Researcher: A tryptophan, with a phenylalanine on another strand, marks a largely nonpolar site on our target, a bacterial ester cyclase.

The target sequence is: MATMTDTAARTAHLLALMRKGDDAFNVRDFAAVDTVHHPQMVAHITGNAQPIYGSVKHGEAMQQMLRIFPDMHVQTPYPVQLGSGDWITVVSRATGTFTGEMVLPNGKVIAPTGKKFDVDLGQTTKWDGDRLIIISAFWDAALQAKQLGLG

The starting minibinder, 67 residues long, is: SKVDELMERLAALMKKKGMESRFPMVLQVTLSMAEAMAGDGSDDDLEEAKEAVLELFIDYFEDDDDD

Predicted starting complex, target first:
């Protein structure tokens, strides 16, 4: 009889922490977001050629996204959610309205179109204790661009 | 292969649940999770990880039937 090694209990706990982080992001409570992030976390984000290293740089990327899409929202509770050991994977929705200027890596500035995106968001996360240490985020960037009037 | 069989089973289950449009994303997160779990392991380790994650998704959607 193993209550402290119950993987279902671990999964439920981590899902609650992950949801806490996304709920905090949705209300822009970045101090609360930081409570579930590991300082040395690595983020693999759709469209980025290189990972984002560290919670500080990840926070800066979140701020940059919110300047472009001030109303960005990540759907919680997650319609699809599961876990195994220290790993969680979820599929939900991400939405936002293109109302801020988008600055591309080459310095080109794209004026906002006022259009909305609404796409499936896939996330896989690894946890070190109660802190997220690896995240990979996925969405259909081509569909998003089309929705925003860019494709 | 067993992965192909599990994928077909999951696709049919998700279609039955009205979630067919999410299947491509579920496959993408399955591969991502399997690769992370297998690490530097062999091709066999990666295949085992894929099977494990697909079985977790199948169980998840089958349990959702009971809600």
């Amino acid at each position: 009889m193993a209550t402290m090694t119950d993987t279902a209990a671990r999964t439920a706990h981590l899902l609650a922490l992950m949801r806490k982080g996304d709920d905090a992001f949705n209300v822009r409570d970045f101090a609360a977001v930081d409570t579930v992030h590991h300082p040395q976390m690595v983020a693999h984000i759709t469209g980025n050629a290189q990972p984002i290293y560290g919670s500080v740089k990840h926070g800066e990327a979140m701020q940059q996204m919110l300047r472009i899409f001030p109303d960005m929202h990540v759907q919680t509770p997650y319609p699809v959610q599961l876990g195994s050991g220290d790993w969680i994977t979820v599929v939900s929705r991400a939405t936002g309205t293109f109302t801020g200027e988008m600055v591309l890596p080459n310095g080109k500035v794209i004026a906002p179109t006022g259009k909305k995106f609404d796409v499936d968001l896939g996330q896989t996360t690894k946890w070190d204790g109660d802190r997220l240490i690896i995240i990979s985020a996925f969405w259909d960037a081509a569909l998003q661009a089309k929705q925003l009037g860019l494709g | 292969s067993k992965v192909d069989e599990l994928m077909e089973r999951l696709a049919a289950l998700m279609k039955k649940k009205g979630m067919e449009s999410r299947f491509p994303m579920v496959l993408q997160v399955t591969l991502s999770m399997a690769e992370a779990m297998a690490g530097d392991g062999s091709d066999d380790d990666l295949e085992e990880a894929k099977e494990a994650v697909l079985e977790l998704f199948i169980d998840y959607f089958e349990d959702d039937d009971d809600d």

How do they meet?

Modeller: The structures, and whether each mutation helps or hurts binding, are computed predictions that no measurement has confirmed. The binder's helix 2 lies across the target's strands, reaching Trp87, Val91, Thr124 and Phe138, while helix 3 sets aromatic rings around the target's Val80 and Leu82. Each variant mutates the template, the best binder so far, and replaces it only by outperforming it.

Researcher: What happens with R22K and F61V?

Modeller: The variant underperforms in silico. In helix 2, Lys22 keeps arginine's salt bridge to the target's Asp120 and stays near the like-charged Arg93, but no longer packs against Arg93 or Pro79. In helix 3, Val61 loses phenylalanine's contact with the target's Val80. Either loss could matter.

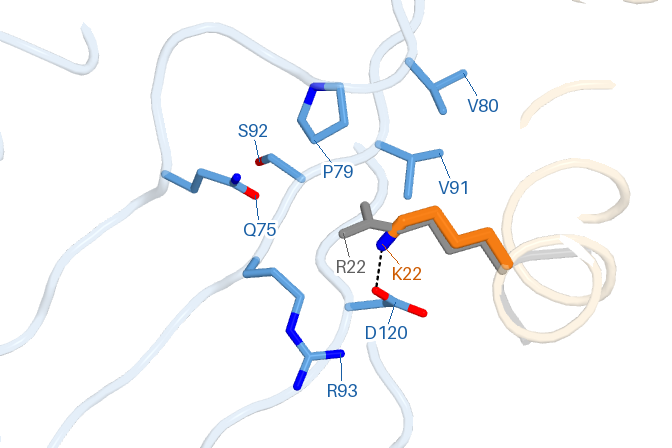
R22K near target Pro79, Arg93 and Asp120, with the old side chain gray, the new one orange and target residues blue. Dashes in these pictures mark polar contacts in a single prediction; some don't hold up in repeat predictions, and the text doesn't count them.

Researcher: And Q28P with L56K?

Modeller: That pair underperforms badly in silico, and no reliable bound arrangement emerges. The binder's Gln28 rests on the target's Phe138, while its Leu56 grazes target Leu82, Gly83 and Ser84. Proline may disrupt helix 2, or lysine may bring unwelcome charge to a nonpolar edge.

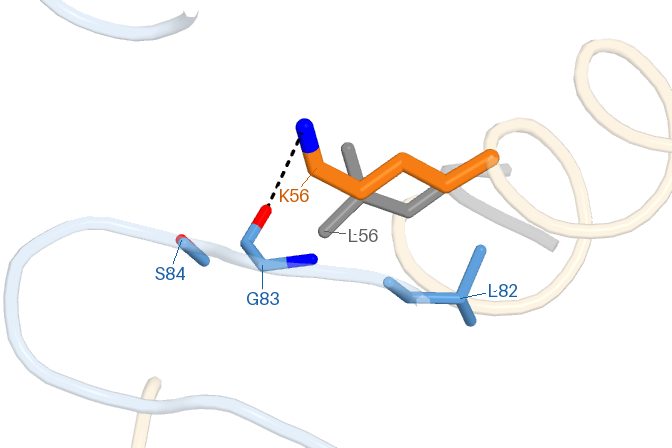
L56K beside target Leu82, Gly83 and Ser84.

Researcher: How do M19K and F57H fare?

Modeller: They underperform the template in silico. Lys19, in helix 2, gives up methionine's contact with the target's Val80. In helix 3, Phe57 covers target Val80, Leu82 and Thr89, whereas histidine reaches only Leu82. Despite new contacts elsewhere, polar replacements seem ill suited to this patch.

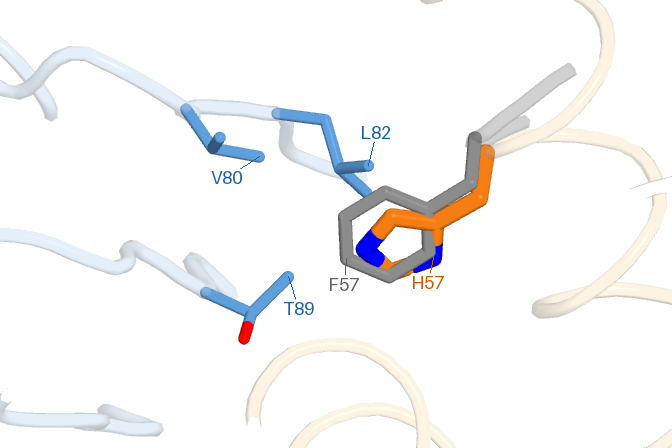
F57H with target Val80, Leu82 and Thr89.

Researcher: What about M19L with R22G?

Modeller: In silico it underperforms by a wide margin, and its placement is uncertain. Glycine has no side chain to replace arginine's packing and salt bridge, and it tends to loosen helices. That is a plausible cause, though changing the binder's Met19, which lies on target Val80, may contribute.

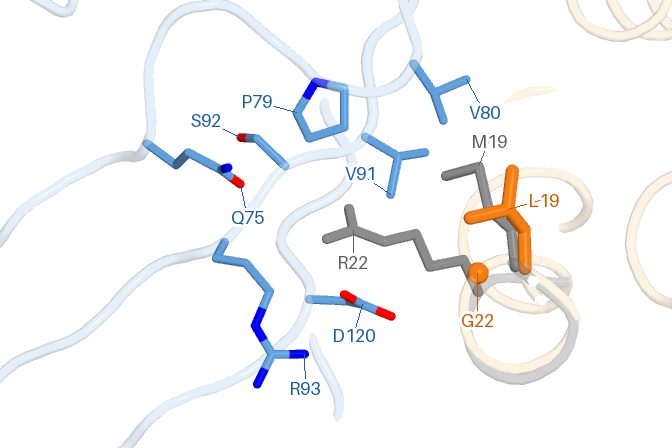
R22G and M19L, laid onto the template's pose near target Val80, Arg93 and Asp120.

Researcher: What comes of R22Y and Q28R?

Modeller: This variant greatly outperforms in silico and becomes the template. Tyr22 gives up the salt bridge but packs against the target's Pro79, Val80, Val91 and Asp120. A neutral ring probably suits that mostly nonpolar surface, and it removes a positive charge beside target Arg93. Arg28 lies on target Phe138, as glutamine does. This comparison cannot divide the credit.

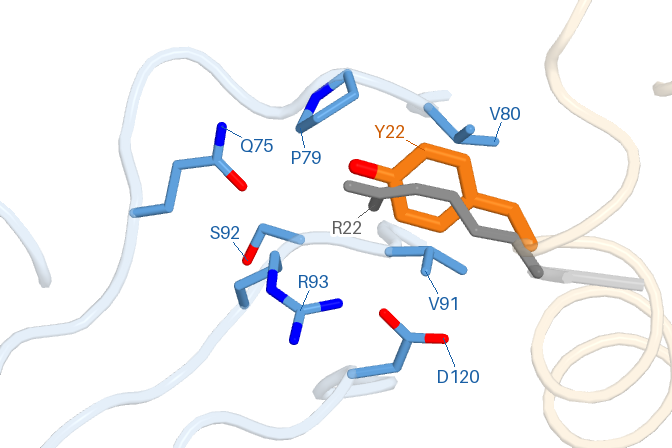
R22Y among target Pro79, Val80, Val91, Arg93 and Asp120.

Researcher: And M25Y alone?

Modeller: It underperforms severely in silico, leaving no trustworthy model of the complex. Met25, in helix 2, nestles among the target's Val91, Asp120, Leu121, Gly122 and Phe138. Flexible methionine can adapt to the space over a glycine, where a rigid tyrosine is probably too bulky.

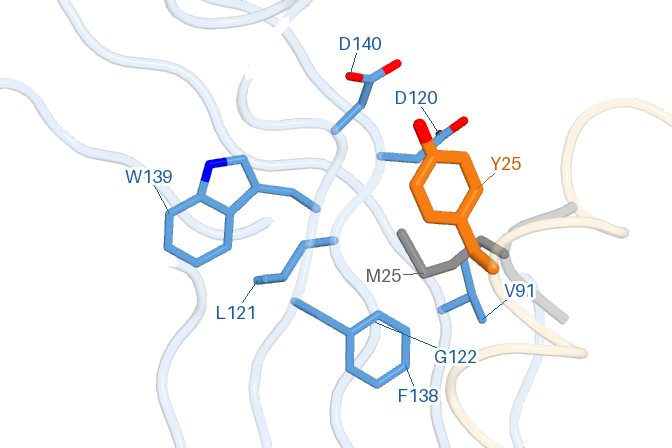
M25Y with target Val91, Gly122 and Phe138.

Researcher: How does S32H with Y60N compare?

Modeller: The combination underperforms in silico. In helix 2, His32 keeps serine's contact with target Phe138 and adds Thr124 and a hydrogen bond to Ser136. In helix 3, Asn60 moves tyrosine's backbone hydrogen bond from target Pro79 to Gln81 and loses its packing against Val80 and Gln81. Losing that ring may outweigh anything histidine adds.

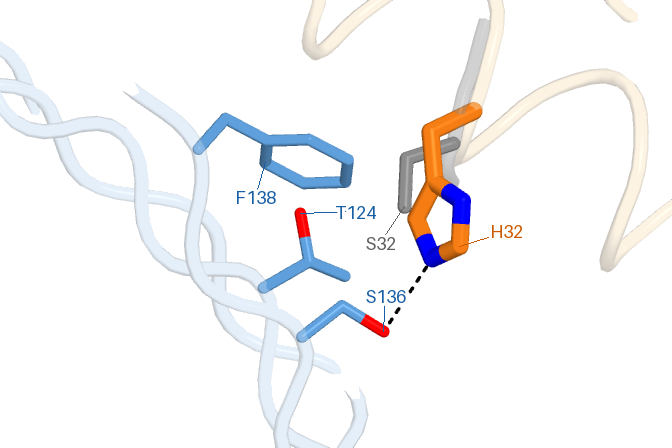
S32H beside target Thr124, Ser136 and Phe138.

Researcher: What does A36M do?

Modeller: It outperforms in silico and is carried forward. Ala36, in helix 2, touches only the target's Trp87, while methionine extends to Thr124 and Ile134 too. The binder's Ser32 also settles against Thr124. The longer nonpolar chain appears to fill space that alanine leaves empty.

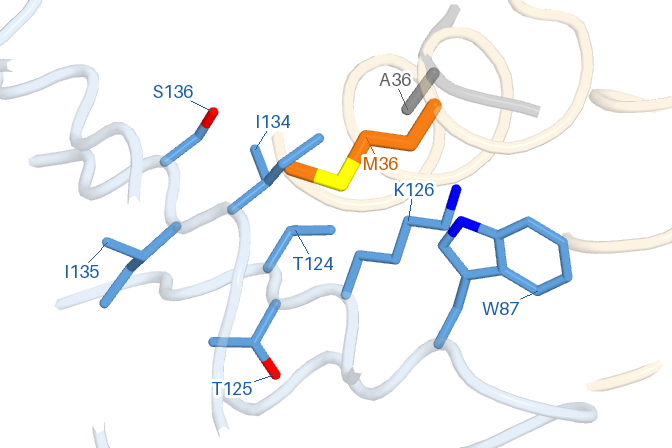
A36M with target Trp87, Thr124 and Ile134.

Researcher: And R28I together with L56N?

Modeller: They underperform heavily in silico. Ile28 still meets the target's Phe138 and Asn56 its Leu82, though the binder's Ser32 stops packing against target Thr124. The contacts hardly explain so large a drop. Asparagine's polarity and poor fit in helices may play a part.

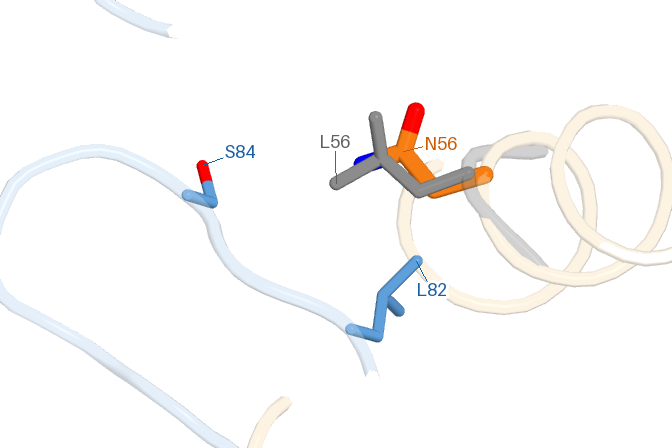
L56N near target Leu82 and Ser84.

Researcher: What if R28Q restores the original glutamine?

Modeller: The reversion underperforms in silico, so Arg28 has value of its own. Both side chains lie on the target's Phe138, but with glutamine the binder's Ser32 loses its hydrogen bond and packing with target Thr124. Arginine may also offer a cation–π attraction to the Phe138 ring.

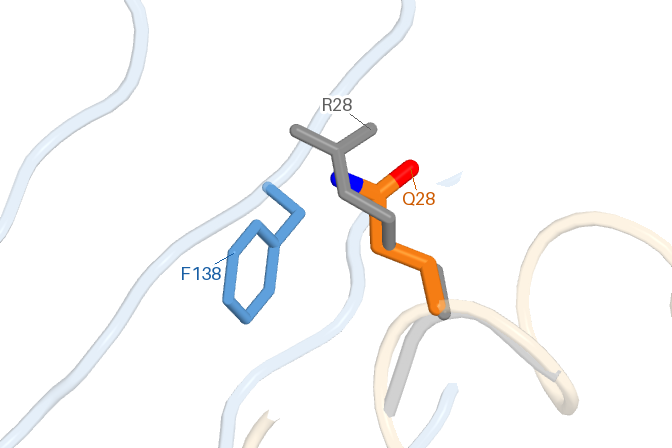
R28Q beside target Phe138.

Researcher: How about L56W and F57Y?

Modeller: In silico, the pair underperforms. Trp56 adds target Ser84 to its Leu82 contact, while Tyr57 gains target Val80 and trades packing against Thr89 for a hydrogen bond. Meanwhile the binder's Met33 loses target Gly83 and Thr124, and its Tyr60 loses Val80. The extra bulk may displace neighbours.

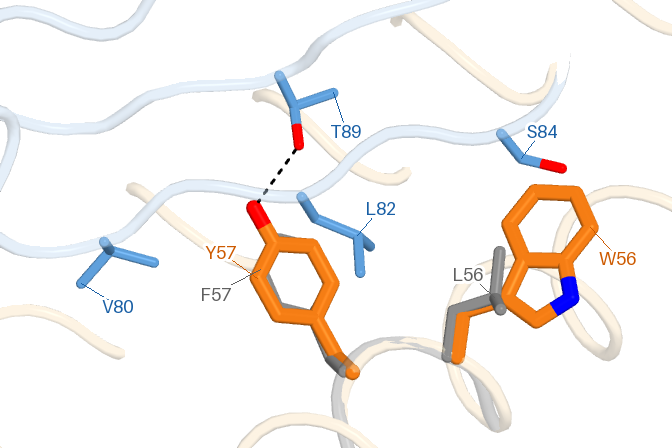
F57Y and L56W with target Val80, Leu82, Ser84 and Thr89.

Researcher: What is the effect of L56M?

Modeller: It roughly matches the template in silico, so leucine stays. Methionine keeps the contact with target Leu82 and adds Ser84, while the binder's Met33 loses target Thr124. A flexible nonpolar chain of similar size seems acceptable here.

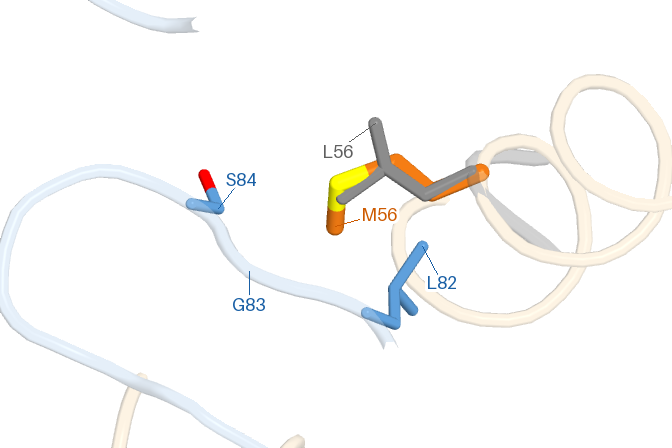
L56M beside target Leu82, Gly83 and Ser84.

Researcher: And M25Y combined with R28F?

Modeller: That variant underperforms drastically in silico and cannot be placed with confidence. The binder's Met25 and Arg28 both lean on target Phe138 in the template. M25Y alone already causes a large drop, and a ring at position 28 does not rescue it.

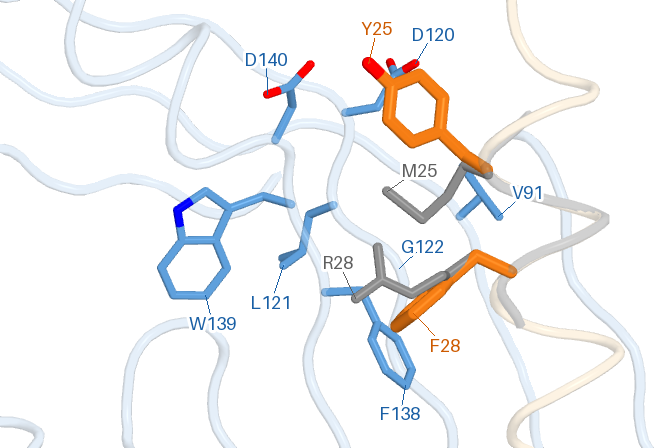
M25Y and R28F, laid onto the template's pose near target Val91, Gly122 and Phe138.

Researcher: How does L56I fare?

Modeller: It underperforms sharply in silico. Isoleucine touches the target's Leu82 just as leucine does, and the binder's Val29 loses target Thr89, which explains little. Branching next to the backbone may sit poorly in helix 3, a problem leucine and methionine avoid.

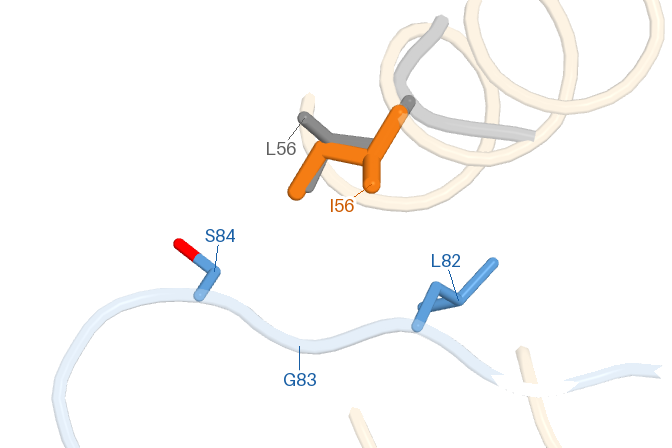
L56I near target Leu82, Gly83 and Ser84.

Researcher: What about Y22M with V29L?

Modeller: Together they underperform by a large margin in silico. Met22 retains target Val91 but loses tyrosine's contacts with Pro79 and Val80. Further along helix 2, Leu29 keeps target Gly122 but exchanges valine's Thr89 and Val91 contacts for Gln123 and Phe138. The binder's Ser32 also loses its hydrogen bond to target Thr124. The missing ring, a shifted helix or both could be responsible.

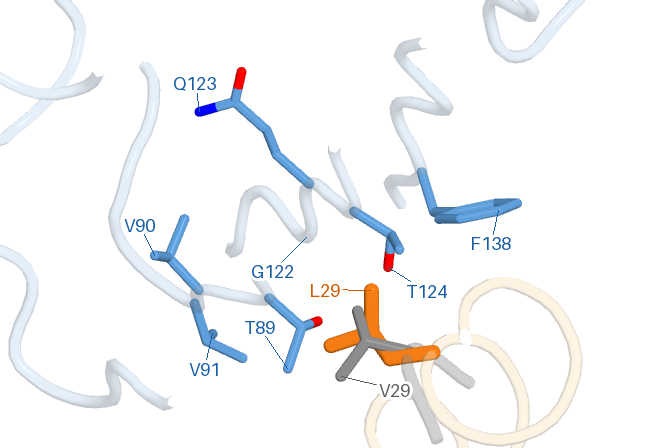
V29L among target Thr89, Val91, Gly122, Gln123 and Phe138.

Researcher: And Y22A with L56F?

Modeller: This one underperforms greatly in silico, with no dependable binding geometry. Alanine is too short to cover the target's Pro79, Val80 and Val91 as Tyr22 does, and Phe56 may crowd the area by target Leu82. Their effects cannot be separated.

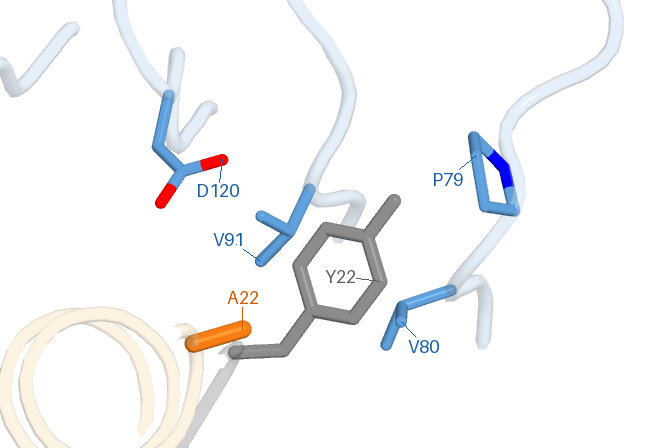
Y22A with target Pro79, Val80, Val91 and Asp120.

Researcher: What do D63K and D64Y do?

Modeller: They outperform in silico, and both enter the template. Neither aspartate has a lasting target contact, nor does Lys63 at the end of helix 3. Tyr64, in the following loop, only brushes the target's Pro79. Contacts leave the gain largely unexplained, though less charge repulsion within the binder's acidic tail is one possibility.

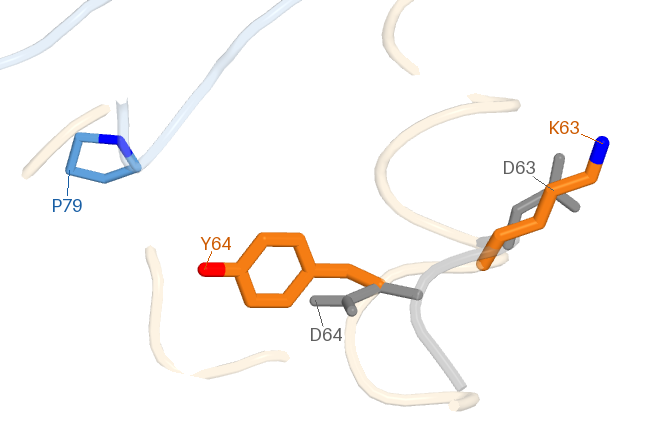
D64Y and D63K with target Pro79.

Researcher: How does L56M behave on this template?

Modeller: It comes out about level in silico and is not kept. Methionine again reaches the target's Ser84 as well as Leu82, and the extra contact brings no evident benefit.

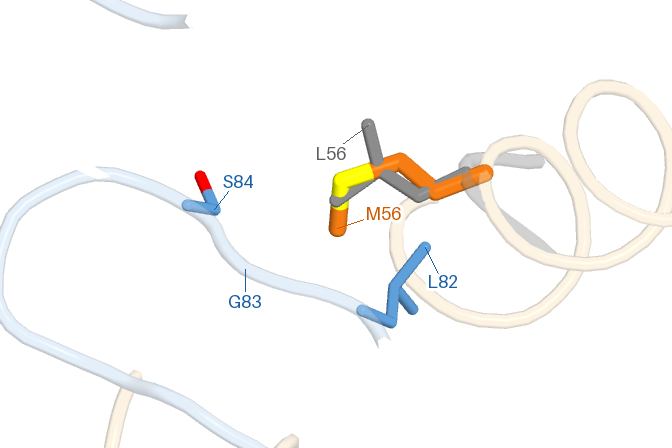
L56M with target Leu82, Gly83 and Ser84.

Researcher: What happens with V26F and Y64L?

Modeller: The variant underperforms steeply in silico. Val26, in helix 2, only skims the target's Val80 and Val91, whereas phenylalanine presses against both, plus Leu82 and Thr89. The binder's Arg28 leaves target Phe138 for the backbone of Trp139, and binder Ser32 loses its hydrogen bond to target Thr124. The new ring may act as a wedge, but Leu64 also loses tyrosine's faint touch on target Pro79, so the cause is uncertain.

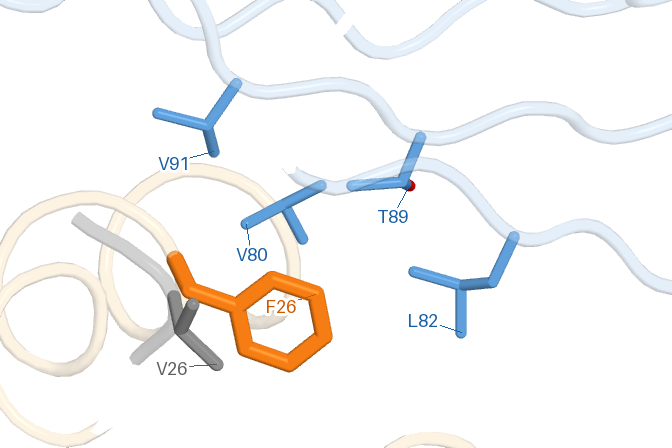
V26F among target Val80, Leu82, Thr89 and Val91.

Researcher: Which design is best overall?

Modeller: The one carrying R22Y, Q28R, A36M, D63K and D64Y. It far outperforms the starting binder in silico, and its interface is predicted with confidence.

Its sequence is: SKVDELMERLAALMKKKGMESYFPMVLRVTLSMAEMMAGDGSDDDLEEAKEAVLELFIDYFEKYDDD

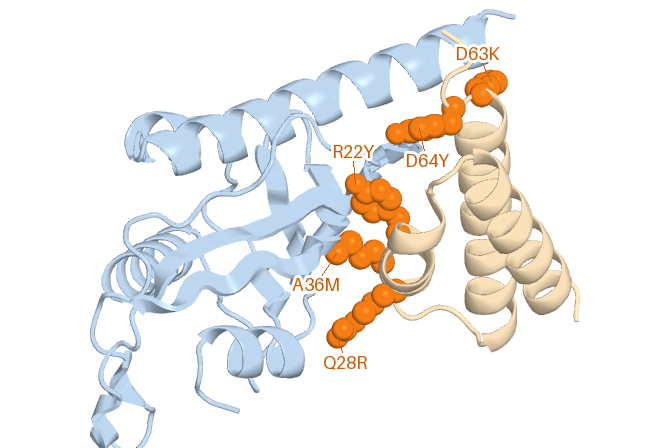
The final complex, with the target pale blue, the binder pale orange and side chains that differ from the start as orange spheres.

Researcher: What does this target want from a binder?

Modeller: The predictions favor closely fitted, mostly nonpolar coverage of its strands. On binder helix 2, that means tyrosine at 22 over target Pro79, Val80 and Val91, flexible methionine at 25 over Gly122, and arginine at 28 against Phe138. Compact binder Val29 lies on target Thr89 and Val91, and binder Ser32 hydrogen bonds to target Thr124. Methionines at 33, 36 and 37 gather around the target's Trp87. Single mutations support the choices at 25, 28 and 36, while the others rest on paired mutations or modelled contacts.

On helix 3, the predictions favor leucine or methionine at 56 beside target Leu82, and aromatic rings at 57, 60 and 61 around target Val80, with binder Tyr60 also hydrogen bonding to the target's backbone. Lys63 and Tyr64 are favored as a pair in the binder's tail. The predictions argue against tyrosine at 25 and isoleucine at 56 and, less directly, against small residues at 22, helix breakers, extra bulk at 26 or 29, and polar replacements for the helix 3 rings. A side chain that gains contacts while displacing its neighbours is often a poor trade in these models.